# Varying a minibinder against an archaeal zinc beta-ribbon protein

The target is a PF0610-like rubredoxin-like zinc beta-ribbon domain-containing protein from a Candidatus Lokiarchaeota archaeon, possibly just one domain of it: MNEFNKWKTRRERLLEILEIDGKIDDLKIIMREMEYPSKKSLILDIAHIAKSLVYKGKKIFVVPSSCGLCEYIFKQKGFKLKIPSKCPKCKGERILWPSIKIGE

The starting design is an 85-residue helical minibinder: NERARRSRAFRRMFKREFRLLKREFALLGEEGEALEDRMEDIEDWLEYEMDENGGELPAADLRELERRIRRFMARFERAIERAAQ

A model of the two together, with the target as the first chain:
Amino acid sequence: MNEFNKWKTRRERLLEILEIDGKIDDLKIIMREMEYPSKKSLILDIAHIAKSLVYKGKKIFVVPSSCGLCEYIFKQKGFKLKIPSKCPKCKGERILWPSIKIGE
Amino acid sequence: NERARRSRAFRRMFKREFRLLKREFALLGEEGEALEDRMEDIEDWLEYEMDENGGELPAADLRELERRIRRFMARFERAIERAAQ
Repeated sequence: MNEFNKWKTRRERLLEILEIDGKIDDLKIIMREMEYPSKKSLILDIAHIAKSLVYKGKKIFVVPSSCGLCEYIFKQKGFKLKIPSKCPKCKGERILWPSIKIGE
Repeated sequence: NERARRSRAFRRMFKREFRLLKREFALLGEEGEALEDRMEDIEDWLEYEMDENGGELPAADLRELERRIRRFMARFERAIERAAQ
């Protein structure tokens, strides 16, 4: 749709989305649509974006992952993004991925 | 409580060993990422069980942790062997 997307890096496009919308509610959709090859690659790009935002006086807030079956909420340490595969409480694998927001 | 103190020391040791292993996971590509995910699952389970038991890790949980680590090490060893040839 946007012709400028042809020459922007995937990380630059992700930063643009975050700056325009102020948040990303569904990182699983982002990983699929932007063709990230792994969770680790997405997490690394978000870490780089977080550093870039600091220079602009902004920071990323993380809404932690949770279990879709028993509603357990994973512990969030700092802004480090964590995308778990299994719930430690119920052992279920239906994991609601974290979301991110930017703020001051 | 001496059991709680020993449990927290064990958790610190586990996290330290996990940090050291991350370098080796990076060398194994996709299998290394899967191994890292499995260790994170164990870490999450360990933290949950300690929180539920007042900072302690009961004897049954110690036995379960040993079984999980043993299964993980077997997977890790096979991944190293595949990467070697």

The site is mostly loops and rich in lysine. The target's loops contribute Lys75, Lys77, Lys80, Lys82 and Lys89, along with Ser38, Tyr72, Phe74, Ser85 and Pro88, while Lys39, Lys40 and Ile43 are helical. Nothing here is measured in a lab: both the structures and the outcomes are computed.

Each variant is compared with the baseline, the best design so far. Mutations are always in the binder, and residues are the binder's unless assigned to the target.

1. Is p.Glu40Trp/p.Asp44Ala/p.Glu47Asp a neutral change for binding? All three sit on helix 2. Glu40 has no stable contact, Asp44 rests against target Phe74 and Pro88 and pairs with target Lys82, and Glu47 forms salt bridges to target Lys75 and Lys77. Prediction: no, it is highly detrimental. No reliable pose emerges. Losing both the charge and the fit of Asp44 is a plausible cause, though the three changes cannot be separated.

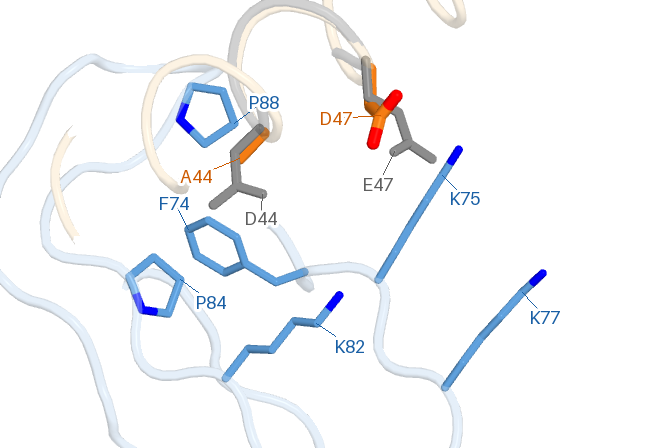
Close-up of p.Asp44Ala/p.Glu47Asp near target Phe74, Lys75, Lys77, Lys82 and Pro88, with old side chains gray, new ones orange and target residues blue. These views use one predicted model apiece and draw its polar contacts as dashes; some don't hold up in repeat predictions, and the text doesn't count them.

2. Should we expect p.Lys15Tyr/p.Glu33Asn/p.Tyr48Leu to boost binding? Lys15, on helix 1, lies near the like-charged target Lys77. On helix 2, Glu33 hydrogen-bonds to target Ser38, and Tyr48 nestles against target Tyr72, Pro88 and Lys89. Prediction: no, expect a steep decline. The binder cannot be placed with confidence. Aromatic rings stack well on proline, so trading one for leucine may be the costly step.

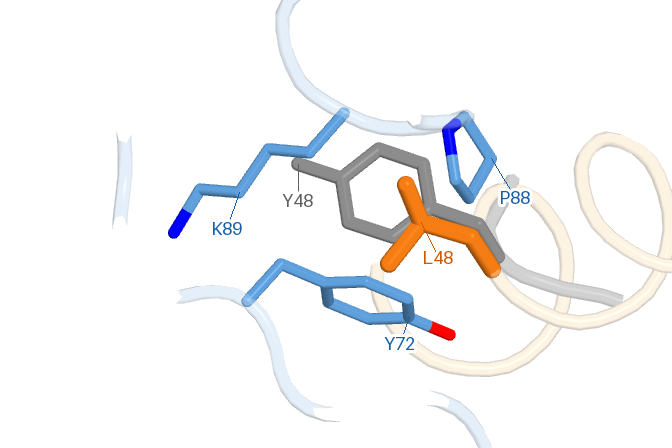
Close-up of p.Tyr48Leu with target Tyr72, Pro88 and Lys89.

3. Is p.Lys22Arg/p.Glu47Asp bad news for binding? Lys22, on helix 1, has no regular partner, while Glu47 bridges target Lys75 and Lys77. Prediction: no, it is neutral news, and the baseline stays. Neither new residue holds a contact, but Asp37 gains a hydrogen bond to target Ser85. Either that compensates, or the lost salt bridges contribute little.

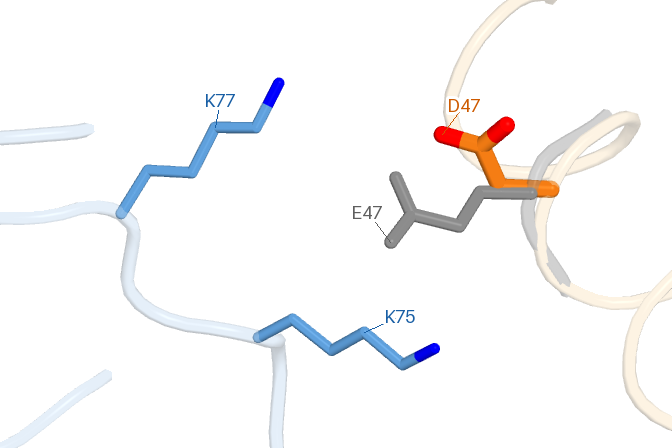
Close-up of p.Glu47Asp with target Lys75 and Lys77.

4. Does p.Glu40Trp/p.Asp41Asn gain or lose affinity? Midway along helix 2, Glu40 has no lasting contact and Asp41 only grazes target Ser85 and Lys86. Prediction: it gains affinity, and both mutations enter the baseline. Trp40 lies against target Lys82, and Asn41 and Asp37 both hydrogen-bond to target Ser85. A lysine's hydrocarbon stem is a good surface for an indole ring, which may explain some of the shared gain.

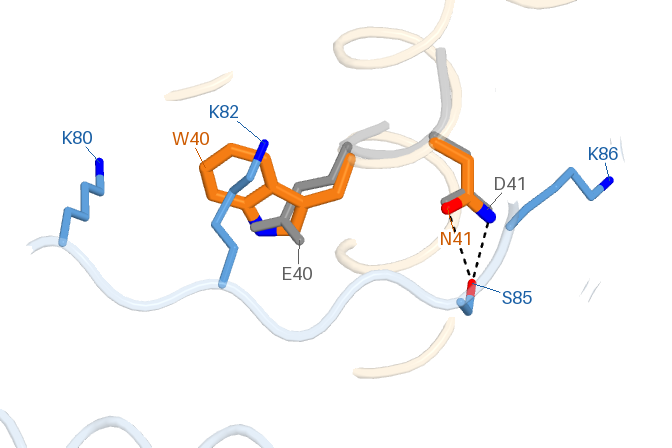
Close-up of p.Glu40Trp/p.Asp41Asn with target Lys80, Lys82, Ser85 and Lys86.

5. Would p.Tyr48Asp make the binder better or worse? The tyrosine sits against target Tyr72, Pro88 and Lys89. Prediction: much worse. This mutation alone leaves no convincing pose. Even beside a lysine, a small acid apparently cannot replace a ring that covers nonpolar surface.

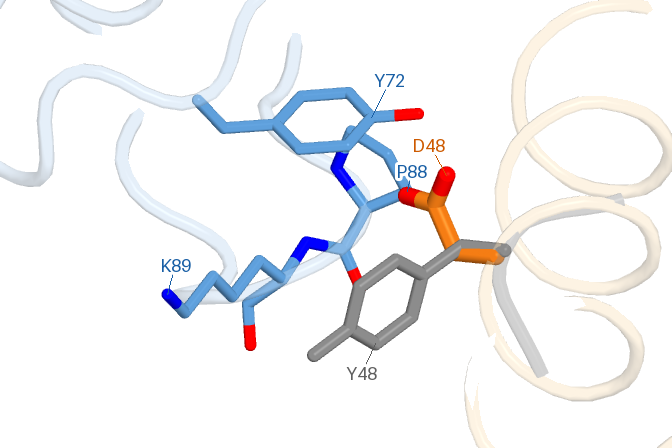
Close-up of p.Tyr48Asp, overlaid on the baseline pose, with target Tyr72, Pro88 and Lys89.

6. Weaker or stronger: the binder with p.Asp44Lys/p.Trp45Phe/p.Asp51Gln? Asp44 meets target Phe74, Pro88 and Lys82. Further along helix 2, Trp45 brushes target Pro88 and Asp51 pairs with target Lys75. Prediction: far weaker, with no dependable binding position. Removing two salt bridges and adding a positive charge probably sits badly with so many target lysines.

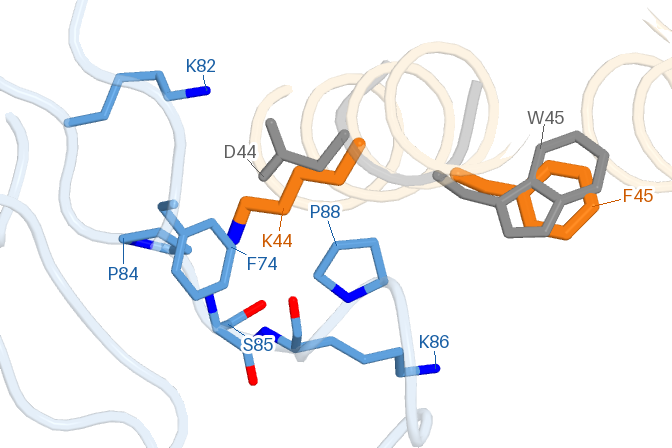
Close-up of p.Asp44Lys/p.Trp45Phe, overlaid on the baseline pose, with target Phe74, Lys82 and Pro88.

7. Is p.Asn41Ser/p.Asp44Glu/p.Glu47Ile neutral as far as binding goes? Asn41 hydrogen-bonds to target Ser85, Asp44 fits among target Phe74, Lys82 and Pro88, and Glu47 pairs with target Lys77. Prediction: no, it is very harmful. The pose becomes uncertain although position 44 stays acidic. Side-chain length may matter there, but the other two mutations could also be responsible.

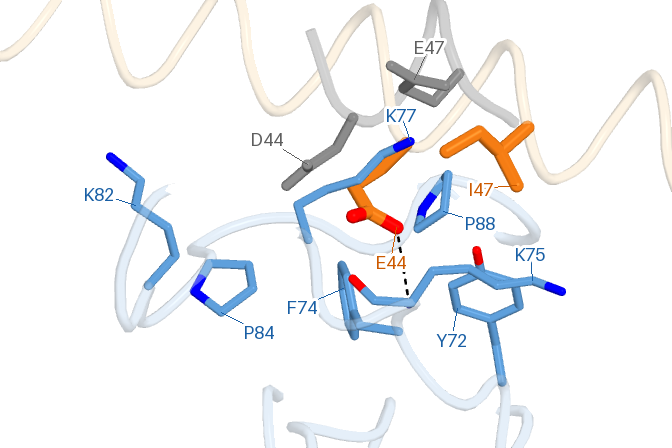
Close-up of p.Asp44Glu/p.Glu47Ile with target Phe74, Lys75, Lys77, Lys82 and Pro88.

8. Is a boost likely from p.Lys22Asp? In the current baseline, Lys22 on helix 1 sits near target Lys80, one positive charge beside another. Prediction: yes, binding improves, and Asp22 is carried forward. The aspartate makes no persistent contact, so the benefit probably comes from relieving repulsion and better matching the site's overall charge.

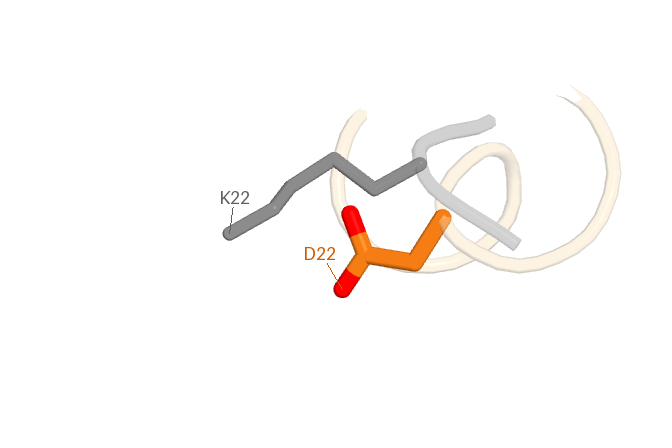
Close-up of p.Lys22Asp, with no target residue near enough to be drawn.

9. Does p.Asp51Phe spell trouble for binding? Asp51 forms a salt bridge with target Lys75. Prediction: yes, binding suffers, and the mutation is dropped. Phe51 leans on the same lysine, as Glu47 now does too. That packing seems a poor exchange for the charge pair.

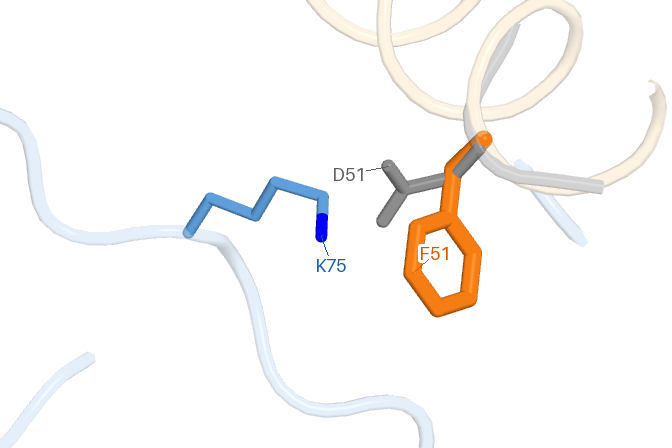
Close-up of p.Asp51Phe with target Lys75.

10. Does affinity rise or fall with p.Tyr48Phe? The existing ring contacts target Tyr72, Pro88 and Lys89. Prediction: neither, affinity is about conserved, and the baseline keeps tyrosine. Phe48 meets the same residues, which suggests that the ring does the work and the hydroxyl is dispensable.

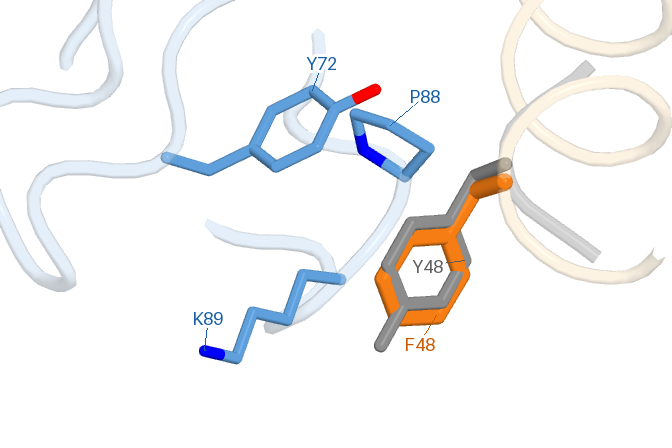
Close-up of p.Tyr48Phe with target Tyr72, Pro88 and Lys89.

11. Hypothetically, would the binder fare worse or better with p.Glu47Lys/p.Tyr48Ala? Glu47 now only skims target Lys75, while Tyr48 covers target Tyr72, Pro88 and Lys89. Prediction: far worse. No trustworthy complex forms. Removing the ring could be enough, and a new lysine facing the target's own may add to the damage.

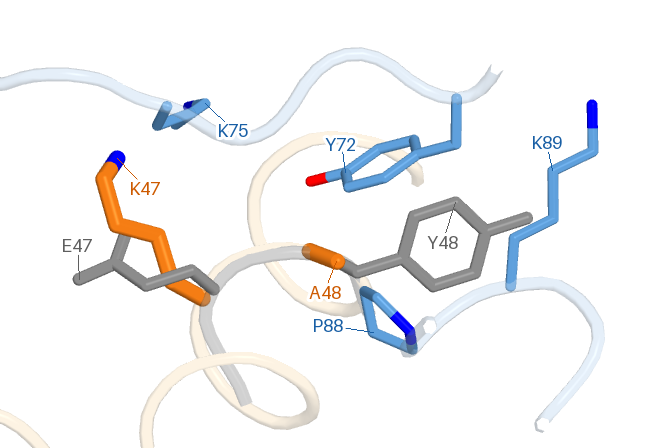
Close-up of p.Glu47Lys/p.Tyr48Ala, overlaid on the baseline pose, with target Tyr72, Lys75, Pro88 and Lys89.

12. Stronger or weaker with p.Asp44Leu/p.Tyr48Ile? These residues, a helical turn apart, both touch target Pro88. Asp44 also reaches target Phe74 and Lys82, and Tyr48 reaches target Tyr72 and Lys89. Prediction: much weaker, without a well-defined pose. Hydrophobicity alone seems insufficient here, since branched side chains supply neither a charge nor a flat face.

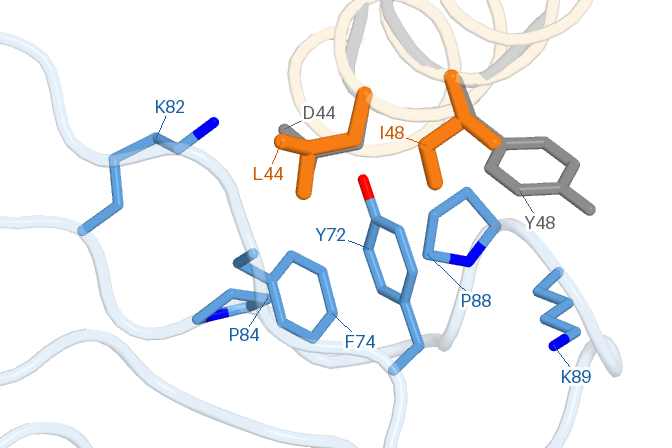
Close-up of p.Asp44Leu/p.Tyr48Ile, overlaid on the baseline pose, with target Tyr72, Phe74, Lys82, Pro88 and Lys89.

13. Is p.Phe18Glu/p.Glu33Asp/p.Glu47Asp a neutral change? Phe18, on helix 1, has no consistent contact, Glu33 hydrogen-bonds to target Ser38, and Glu47 lightly touches target Lys75. Prediction: no, it is beneficial, and all three join the baseline. Asp47 rests on target Lys75 and pairs with target Lys77. Glu18 just reaches target Lys80, and Asp33 grazes target Ser38 and Lys40. Elsewhere, Asp22 gains salt bridges to target Lys40 and Lys80. Asp37 swaps its bridge to target Lys39 for a hydrogen bond to the backbone of target Ser85, while Asn41 loses its bond to that serine. The gain may reflect better charge pairing overall, with no single mutation clearly responsible.

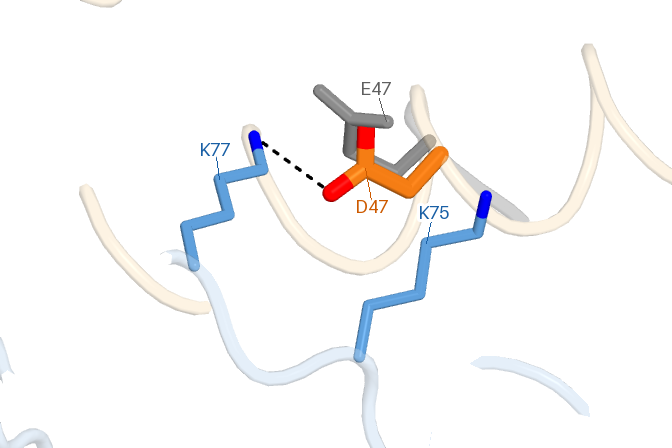
Close-up of p.Glu47Asp with target Lys75 and Lys77.

14. Should p.Asp37Ala/p.Glu43Leu/p.Asp44Ser boost binding? On helix 2, Asp37 hydrogen-bonds to target Ser85, including its backbone, Glu43 pairs with target Lys77, and Asp44 contacts target Phe74, Lys82 and Pro88. Prediction: no, expect a sharp drop. The binder finds no secure placement. Three engaged acids disappear together, which likely strips away too much of the polar interface.

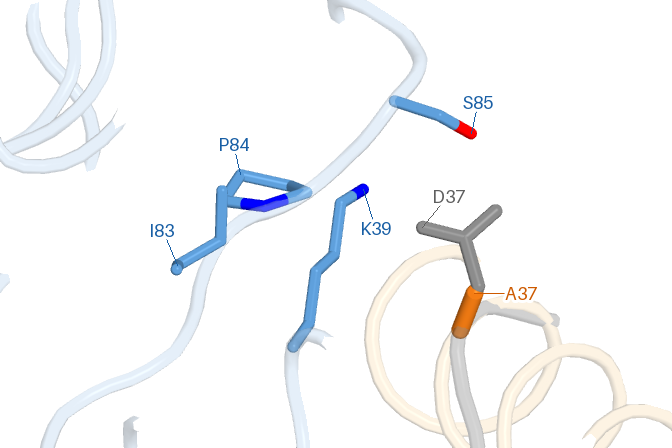
Close-up of p.Asp37Ala, overlaid on the baseline pose, with target Lys39, Ile83, Pro84 and Ser85.

15. Is p.Phe25Tyr bad news for binding? Phe25, on helix 1, makes no sustained contact with the target. Prediction: no, it is good news: binding rises, and Tyr25 is kept. It hydrogen-bonds to target Ser38 and lies along target Lys40, so the added hydroxyl probably anchors the ring. Trp40 also gains contact with target Lys39, and target Lys80 trades Asp22 for Glu18 and Glu43 as salt-bridge partners.

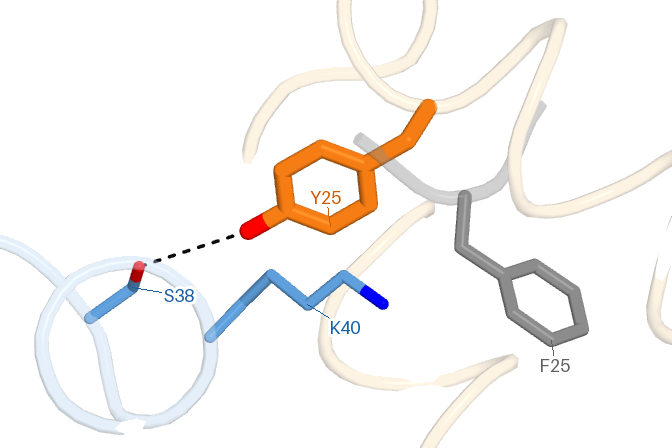
Close-up of p.Phe25Tyr with target Ser38 and Lys40.

16. Does p.Glu36Lys/p.Asp44Trp gain or lose affinity? Glu36, on helix 2, lies against target Lys40 and forms a salt bridge with it. Asp44 remains among target Phe74, Lys82 and Pro88. Prediction: it loses a great deal, and no credible pose remains. The charge reversal likely repels target Lys40, and tryptophan may be too bulky for the aspartate's place.

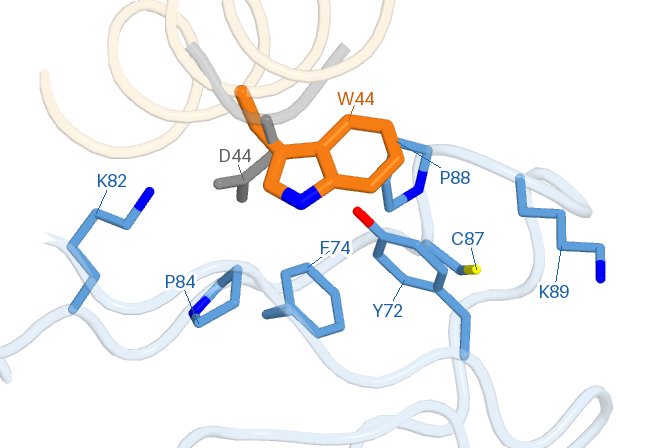
Close-up of p.Asp44Trp, overlaid on the baseline pose, with target Tyr72, Phe74, Lys82 and Pro88.

17. Would p.Glu18Gln make the binder worse or better? Glu18 forms a salt bridge with target Lys80. Prediction: neither, so the baseline stands. Gln18 only brushes that lysine, Tyr25 loses its hydrogen bond to target Ser38, and Trp40 slips off target Lys39. The contacts do not explain why these losses cost so little, but the charge at position 18 appears optional.

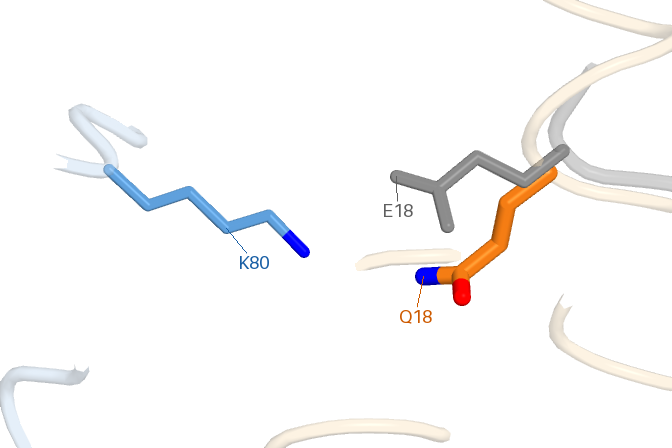
Close-up of p.Glu18Gln with target Lys80.

18. Weaker or stronger: the binder with p.Glu18Ile/p.Trp40Lys? Glu18 pairs with target Lys80, and Trp40 is set against target Lys39, Ile43, Lys82 and Ile83. Prediction: far weaker. Neither new residue keeps a contact, Tyr25 comes away from target Ser38 and Lys40, and Asp22 loses its bridge to target Lys40. Asn41 regains its bond to target Ser85, but Arg68 on helix 3 nears the like-charged target Lys91. Since position 18 tolerates losing its charge, replacing the indole with a positive side chain is the likelier cause.

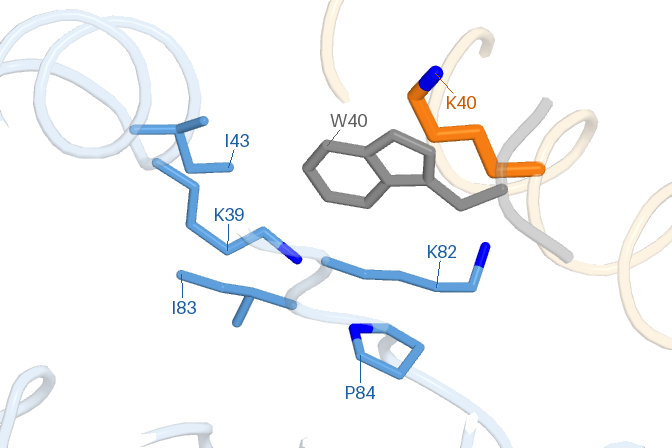
Close-up of p.Trp40Lys with target Lys39, Ile43, Lys82 and Ile83.

The best design overall is variant 15, with a confidently modelled interface and far better predicted binding than the start. It carries p.Phe18Glu/p.Lys22Asp/p.Phe25Tyr/p.Glu33Asp/p.Glu40Trp/p.Asp41Asn/p.Glu47Asp.

Its sequence is: NERARRSRAFRRMFKREERLLDREYALLGEEGDALEDRMWNIEDWLDYEMDENGGELPAADLRELERRIRRFMARFERAIERAAQ

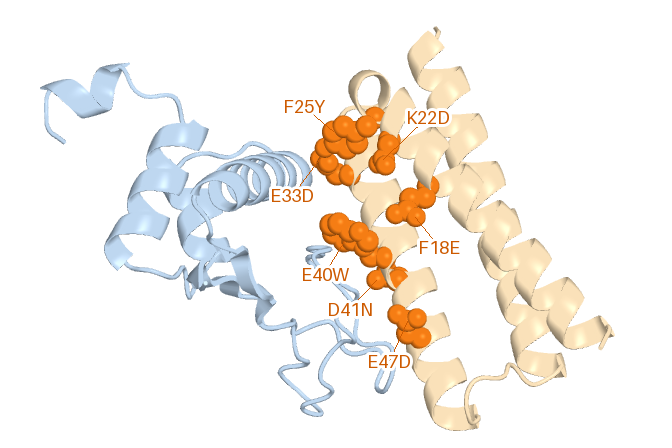
The whole final complex, with the target pale blue, the binder pale orange and side chains that differ from the start as orange spheres.

So what does this target want? The predictions favor an acidic binder face with a few well-placed aromatic rings, mostly on helix 2. Position 48 needs a ring, tyrosine or phenylalanine, against target Tyr72, Pro88 and Lys89. Tryptophan suits position 40, where it covers target isoleucines and lysine stems. On helix 1, tyrosine at 25 adds a hydrogen bond to target Ser38.

Around the rings, the predictions favor aspartate at 44 for target Lys82, at 51 for target Lys75 and at 22 near target Lys40. Every variant that replaces Asp44 fares far worse, although it is never changed alone. Glu36, Asp37, Glu43 and Asp47 complete the polar network, with less direct evidence for each, and position 18 accepts glutamate or glutamine.

The changes to avoid, on these predictions, are adding lysines that face the target's own, putting a nonaromatic residue at 48, and trading the acid at 44 or 51 for hydrophobic bulk.